# A helical minibinder on the strands and loops of a bacterial endonuclease

The target, a bacterial endonuclease: MKLERVTYERLNSRQKERFNFQKVSALLADYGFATLKLDDDWQGADFIAVHITGEHLKVQLKSRLTFDTKYKCKGIHIVFPNDGNWYLIDHDKMLDEFLKRFADTFAMTASWGKGGYSWNHLSREKLDLLKPFRLQP

The starting 75-residue minibinder: NALKEIIDLIKYLSKREGIDGDYLISLARRKAGTDDDAAIIKMLKVIKYNLVLRASLGKTPKEIVSYIEEAVAAQ

Predicted structure:
Amino acid sequence: MKLERVTYERLNSRQKERFNFQKVSALLADYGFATLKLDDDWQGADFIAVHITGEHLKVQLKSRLTFDTKYKCKGIHIVFPNDGNWYLIDHDKMLDEFLKRFADTFAMTASWGKGGYSWNHLSREKLDLLKPFRLQP
Amino acid sequence: NALKEIIDLIKYLSKREGIDGDYLISLARRKAGTDDDAAIIKMLKVIKYNLVLRASLGKTPKEIVSYIEEAVAAQ
Repeated sequence: MKLERVTYERLNSRQKERFNFQKVSALLADYGFATLKLDDDWQGADFIAVHITGEHLKVQLKSRLTFDTKYKCKGIHIVFPNDGNWYLIDHDKMLDEFLKRFADTFAMTASWGKGGYSWNHLSREKLDLLKPFRLQP
Repeated sequence: NALKEIIDLIKYLSKREGIDGDYLISLARRKAGTDDDAAIIKMLKVIKYNLVLRASLGKTPKEIVSYIEEAVAAQ
């Protein structure tokens, strides 16, 4: 079989979901995690990541930076891509930092009033705040 | 609390894999040999890691239990 690279945009939704999970799982393997995809959104998680020390993360895989009130106080981590990099954040801790620094951009919006907000584009200031949470290949 | 959280996860994963979660919890408690939460959690972490790892590798319920029993015994 001759191996050819795929164009991500040509994949269907289910293929994209699997593709992203595999990419994130490969990155997390270097950090000592085994990953297990969940089918039923148990406690708000898309997958469980368990570290060789026995600690675990409940993770939601998103297509972009997303905060949602349904994840508050649930110990959820968000993993998302931006400009070819993957970021892994503690939902509540990063939400708190965003509220402290960028509330005028989203906290008064109708979207946040309805329980969620996500960004199609991240400014340099937001990327600077997120830089420590970028997963290294 | 930390003990409840890890027990809930192990029970969820066990049910998903067709494994007796109560057996795995009792295995941890017996190996710990004490009512101390930290000692029990230590054994449950070994179980949790092996449960997730072996399930992610597509092992059967019998294989997963066998690997877990080995890992706990080695503690």

The site combined hydrophobic strand residues, including target Leu36, Ile48 and Val50, with a loop carrying target Asp39, Asp40 and Trp42. Target Glu55 and His56 added polar groups, and the binder met this surface with helices 1 and 3.

All structures and binding outcomes here were computed rather than measured. Each variant was compared with its parent sequence, the best design at that point. Residues belong to the binder unless marked as the target's.

## The periphery of the interface

E17Y/M43Q/L51F was flagged as a predicted affinity gain. Glu17 had made no steady contact, whereas Tyr17 grazed target Leu36; positions 43 and 51 stayed off the target. Glu5 gained a salt bridge to target Lys58, and Arg16 traded packing against target Leu36 for a salt bridge to target Asp39. These charge pairs may have helped, but no single mutation could be credited. The variant became the parent sequence.

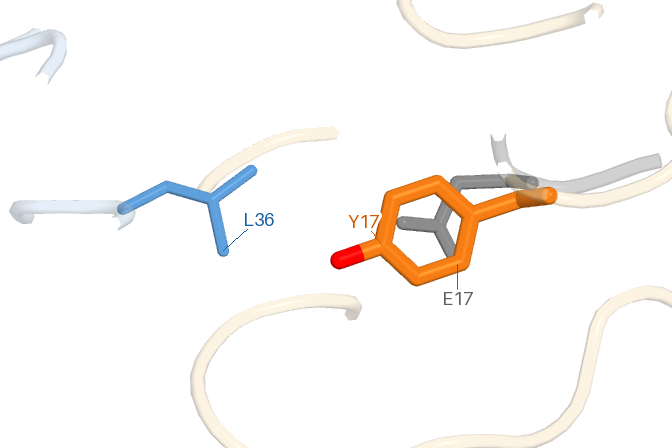
E17Y beside target Leu36, with the old side chain gray, the new one orange and the target blue. In every panel, a dashed line is a polar contact in that particular model; the text counts only contacts that most of the models share.

Modeling suggested that, upon Q43M/R54H/K62E, the binder lost much of its affinity. None of these positions had steadily touched the target, and the variant could not be placed reliably, so contacts did not explain the loss.

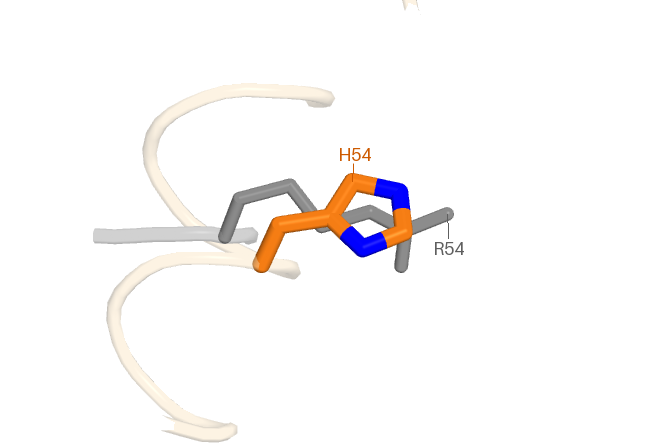
R54H, with the variant laid onto the parent's pose and no target residue near enough to draw.

## Around target His56 and Trp42

With E5D/L9H/K48N, the predicted interaction was undermined. Glu5 had packed against and hydrogen-bonded to target His56 while pairing with target Lys58; the shorter Asp5 held neither. His9 lost leucine's contact with target Trp42, and Asn48 kept lysine's hydrogen bonds but no longer packed against target His56. Reduced nonpolar contact was a plausible cause.

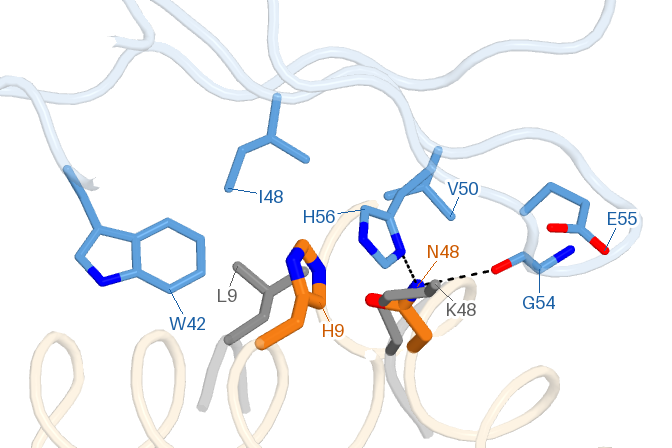
K48N and L9H among target Trp42, Ile48, Val50 and His56.

E5S/Y12W/A55P, within the binding region, strongly disfavored predicted binding. In the parent, Tyr12 lay against target Leu38 and Trp42 and hydrogen-bonded to target Asp40, while Ala55 rested on target Leu36. No dependable pose emerged for the variant. Proline may have distorted helix 3, though the shorter serine or bulkier tryptophan could also have hurt.

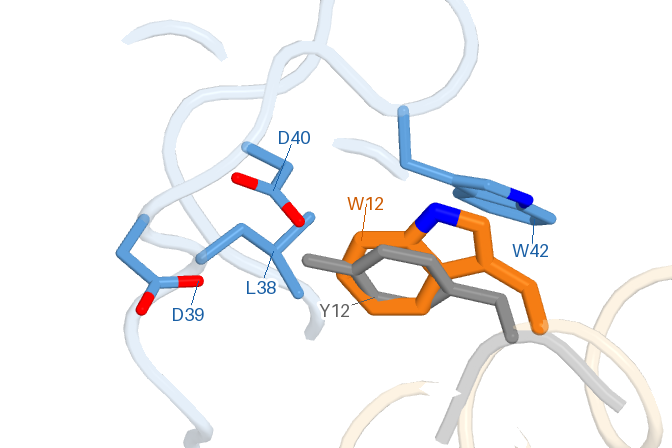
Y12W near target Leu38, Asp39, Asp40 and Trp42.

E5Y/L53A/A55D was modeled as a probable large impairment. Tyr5 gave up target His56 and Lys58 and only brushed target Gln43. Ala53, like leucine, scarcely reached target Ala34. Asp55 loosened the contact with target Leu36, where a carboxylate would be a poor match for a hydrophobic side chain.

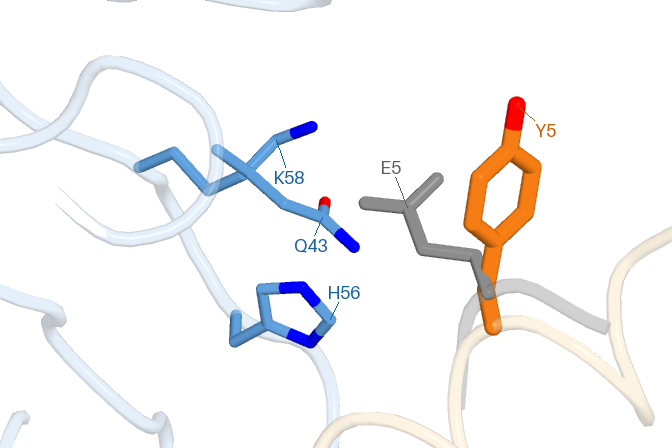
E5Y with target Gln43, His56 and Lys58.

## Helix 3 and the turn at target Gly54

K48L/R54H/S66G was flagged as a gain in predicted affinity. Lys48 had hydrogen-bonded to target His56 and the backbone of target Gly54. Leu48 dropped those bonds but stayed against target Val50 and His56, perhaps sparing the cost of partly burying a charge. Positions 54 and 66 made no steady contact, though indirect effects remained possible. This variant became the parent sequence.

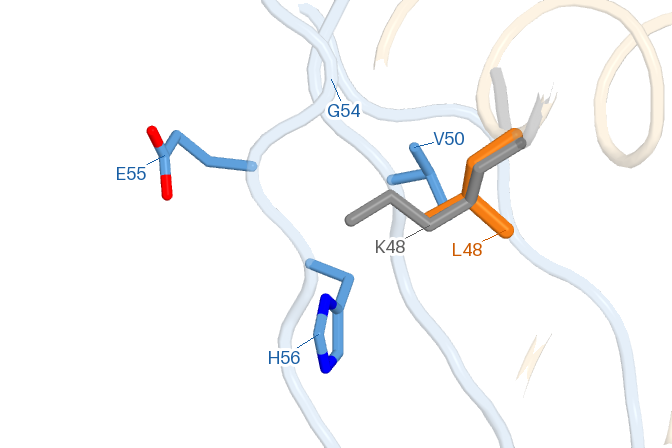
K48L beside target Val50, Gly54, Glu55 and His56.

Modeling suggested that E5S/K45T/L53M cost the binder a great deal of affinity. Ser5 lost the salt bridge to target Lys58 and only skimmed target His56. Thr45 still met target Gly54 but lacked lysine's salt bridge to target Glu55, while position 53 remained marginal. Removing both charge pairs was the likeliest explanation.

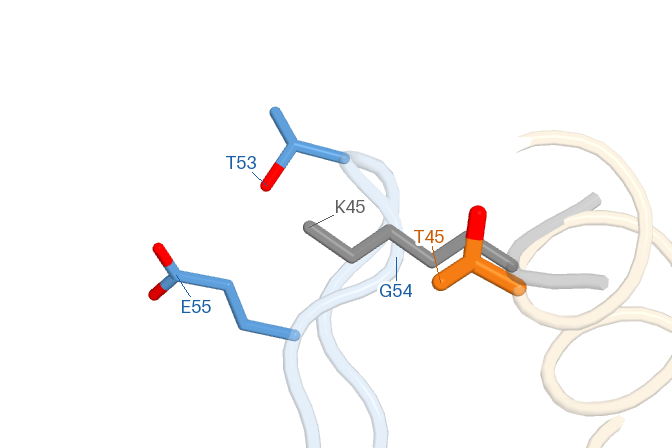
K45T beside target Thr53, Gly54 and Glu55.

Due to K45R/L48T/Y49F, the computed interaction was weakened. Arg45 preserved the salt bridge, and Phe49 covered target Val50, His51 and Ile52 as tyrosine had. The smaller, more polar Thr48 lost target His56, and Glu5 lost its hydrogen bond to that histidine, making L48T the leading suspect.

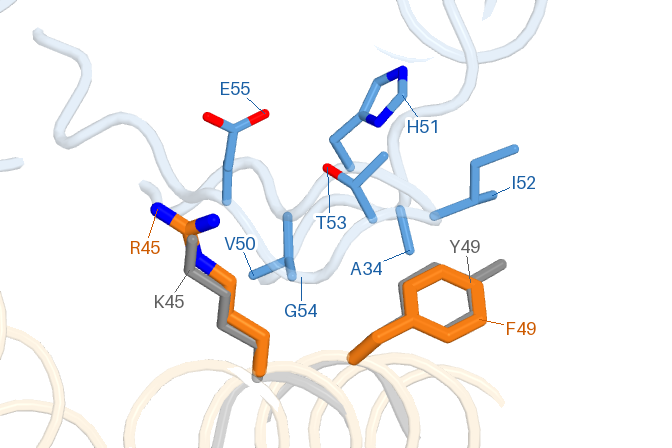
Y49F and K45R with target Ala34 and the target stretch from Val50 to Glu55.

## Around target Leu36

Y17Q/K59S/G66S had a neutral influence on predicted binding, and the parent sequence was kept. Tyr17 by now rested against target Leu36, a contact that Gln17 lacked and that appeared dispensable. Positions 59 and 66 had no steady partner before or after.

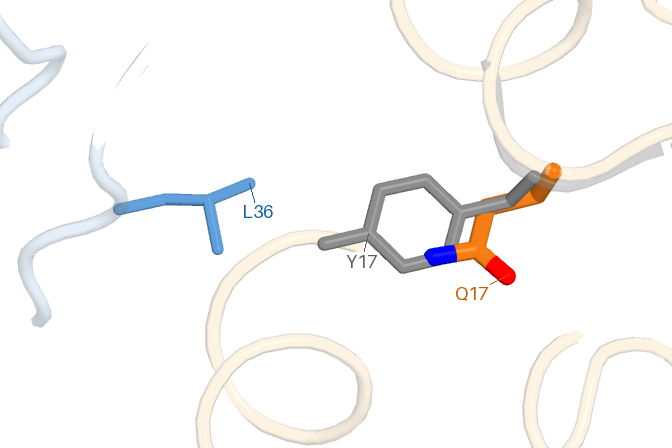
Y17Q near target Leu36.

Y12M/Y17L/V52F was computed to be a probable impairment. Met12 kept target Trp42 but lost target Leu38, and Leu17 left target Leu36. Phe52 retained valine's contacts with target Ala34, Leu36 and Val50 and added target Thr35 and Ile48. Arg16 exchanged its hydrogen bond to the backbone of target Lys37 for a salt bridge to target Asp40. Touching more residues at position 52 evidently did not ensure a better overall fit.

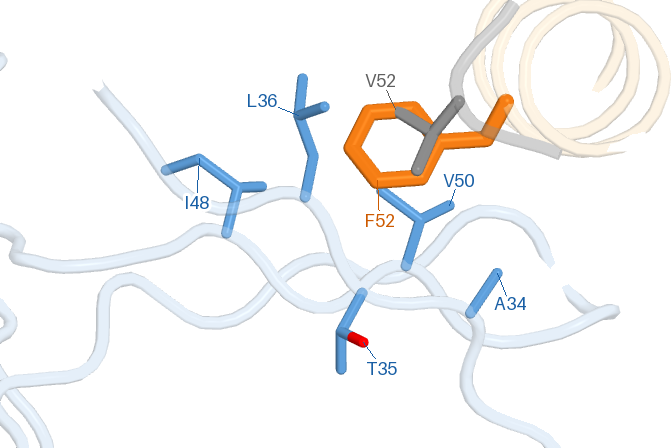
V52F among target Ala34, Thr35, Leu36, Ile48 and Val50.

## The hydrophobic center and its charged border

L9I/K45S/S56Q was flagged as a predicted affinity loss. Ile9 kept leucine's partners, target Trp42, Ile48 and His56, and Gln56 added hydrogen bonds to target Thr35. However, Ser45 lost the salt bridge to target Glu55, and packing by Glu5 and Tyr17 fell away. The new hydrogen bonds apparently could not compensate.

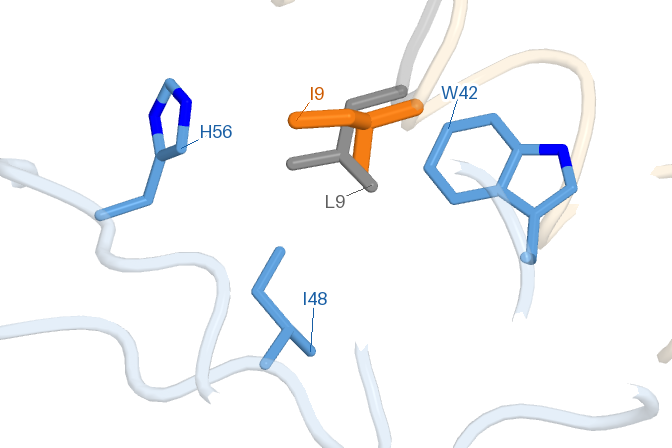
L9I among target Trp42, Ile48 and His56.

Modeling suggested that, upon E5K/K45E/L48F, affinity fell sharply. Both salt bridges vanished, with positions 5 and 45 now carrying the same charges as their former partners, target Lys58 and Glu55. Phe48 reached target Ile48 while Leu9 lost it, which hinted at crowding as well.

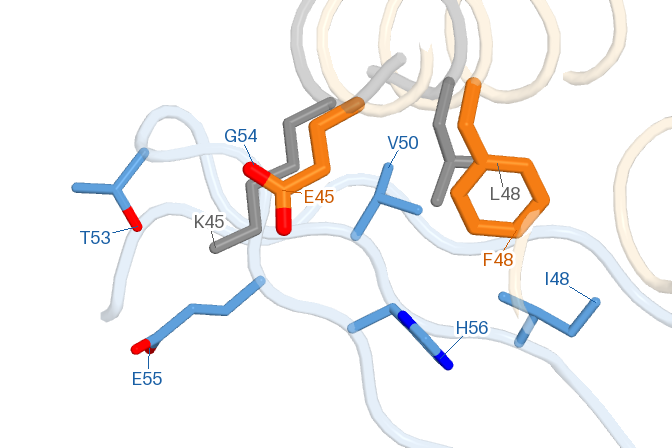
L48F and K45E with target Ile48, Val50, Gly54, Glu55 and His56.

Due to E5K/Y12L/K45E, the predicted interaction was severely undermined. The same salt bridges disappeared, Leu12 kept target Trp42 but swapped target Leu38 for target Gln43, and Arg16 released the backbone of target Lys37. A large loss with Leu48 intact pointed to the shared charge reversals, without separating their effects.

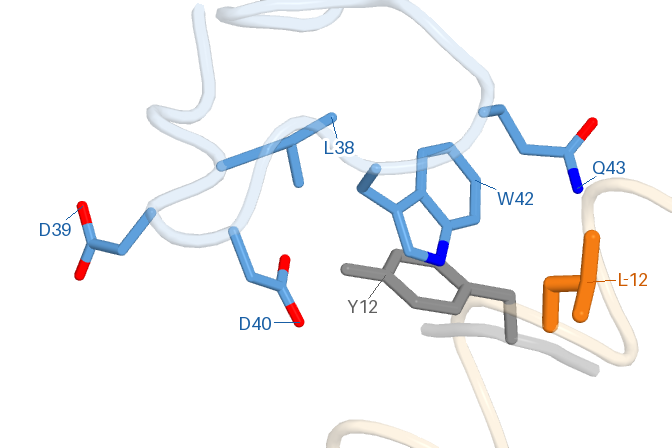
Y12L with target Leu38, Asp39, Asp40, Trp42 and Gln43.

E5D/L9V/Y17W, within the binding region, had little influence on predicted binding and was not carried forward. Val9 and Trp17 preserved their predecessors' packing, while Asp5 lost the salt bridge and only brushed target His56. That bridge therefore seemed expendable here, suggesting that L9H or K48N had driven the earlier loss involving E5D.

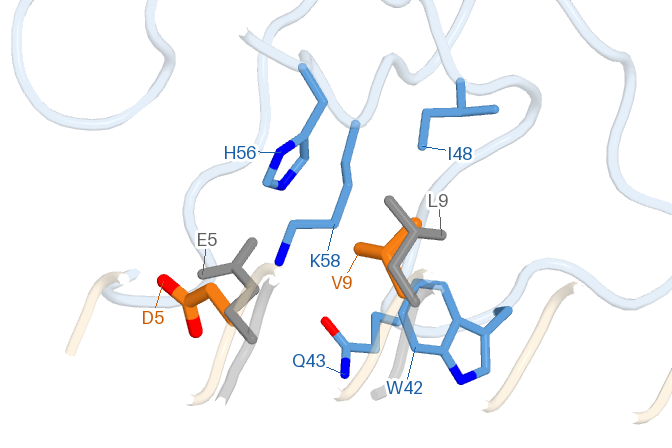
L9V and E5D with target Trp42, Gln43, Ile48, His56 and Lys58.

## Position 17 and the length of helix 3

Y17H/Q43M/K59S was modeled as a probable wash, leaving the parent in place. His17 made only glancing contact with target Leu36, while Arg16 settled against target Leu36 and Leu38, perhaps compensating. With Q43M tolerated here and R54H already adopted, K62E became the main suspect in the earlier Q43M/R54H/K62E loss.

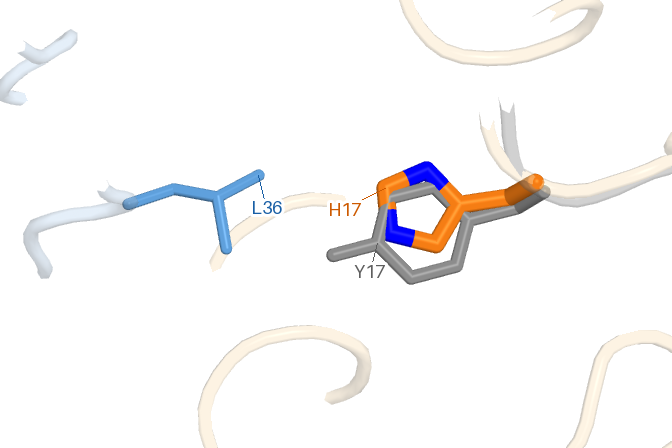
Y17H near target Leu36.

Y17E/L57M/K59S was flagged as leaving predicted affinity about the same, and was not adopted. Glu17 lost target Leu36, which Arg16 again covered, and positions 57 and 59 made no steady contact. Even the original glutamate thus seemed acceptable at position 17.

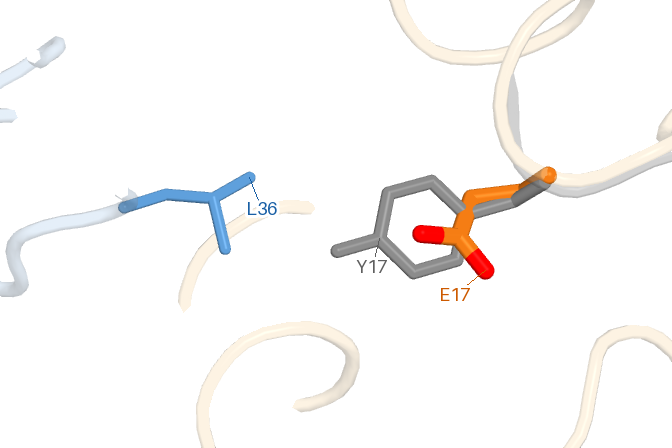
Y17E near target Leu36.

Modeling suggested that, upon Y17E/Q43L/L48P, the binder lost affinity. Glu17 again left target Leu36, and position 43 stayed off the target. Pro48 kept target Val50 but lost target His56, and Glu5 lost its hold on target His56 and Lys58. Since Y17E had been tolerated, the likelier cause was proline, which cannot donate a helical backbone hydrogen bond.

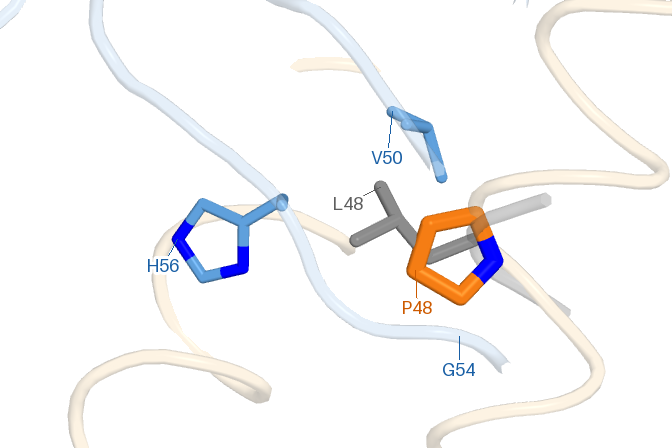
L48P beside target Val50, Gly54 and His56.

## The whole interface

The best design combined E17Y/M43Q/L51F with K48L/R54H/S66G. It was predicted to bind far better than the starting design, with a confidently modeled interface.

Its sequence: NALKEIIDLIKYLSKRYGIDGDYLISLARRKAGTDDDAAIIKQLKVILYNFVLHASLGKTPKEIVGYIEEAVAAQ

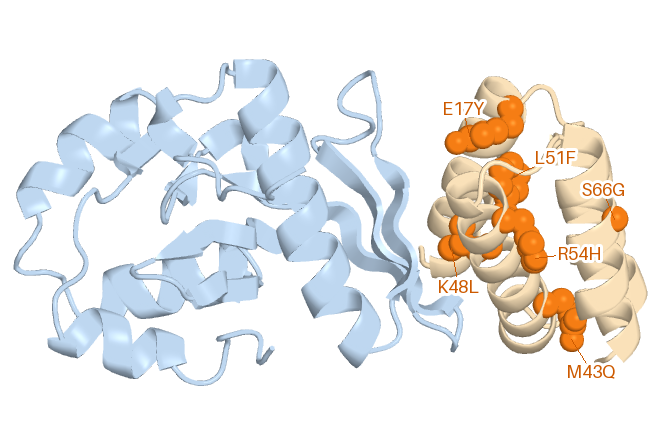
The final complex, with the target pale blue, the binder pale orange and side chains that differ from the start as orange spheres.

The predictions favored an aliphatic center: leucine or valine at position 9 against target Trp42, Ile48 and His56, and leucine at 48 against target Val50 and His56. Compact Val52 and Ala55 covered target Leu36, while aromatic Tyr12 and Tyr49 lay against the target surfaces around Trp42 and Ile52, respectively. Arg16 held the backbone of target Lys37.

At the border, the predictions favored a positive residue at 45 for target Glu55 and an acidic one at 5, where glutamate reached target Lys58. Position 17 accepted varied side chains. Because mutations always came in groups, the things to avoid remained inferences: reversed charges at 5 and 45, small polar residues at 45 or 48, histidine at 9, aspartate at 55, phenylalanine at 48 or 52, and proline in helix 3.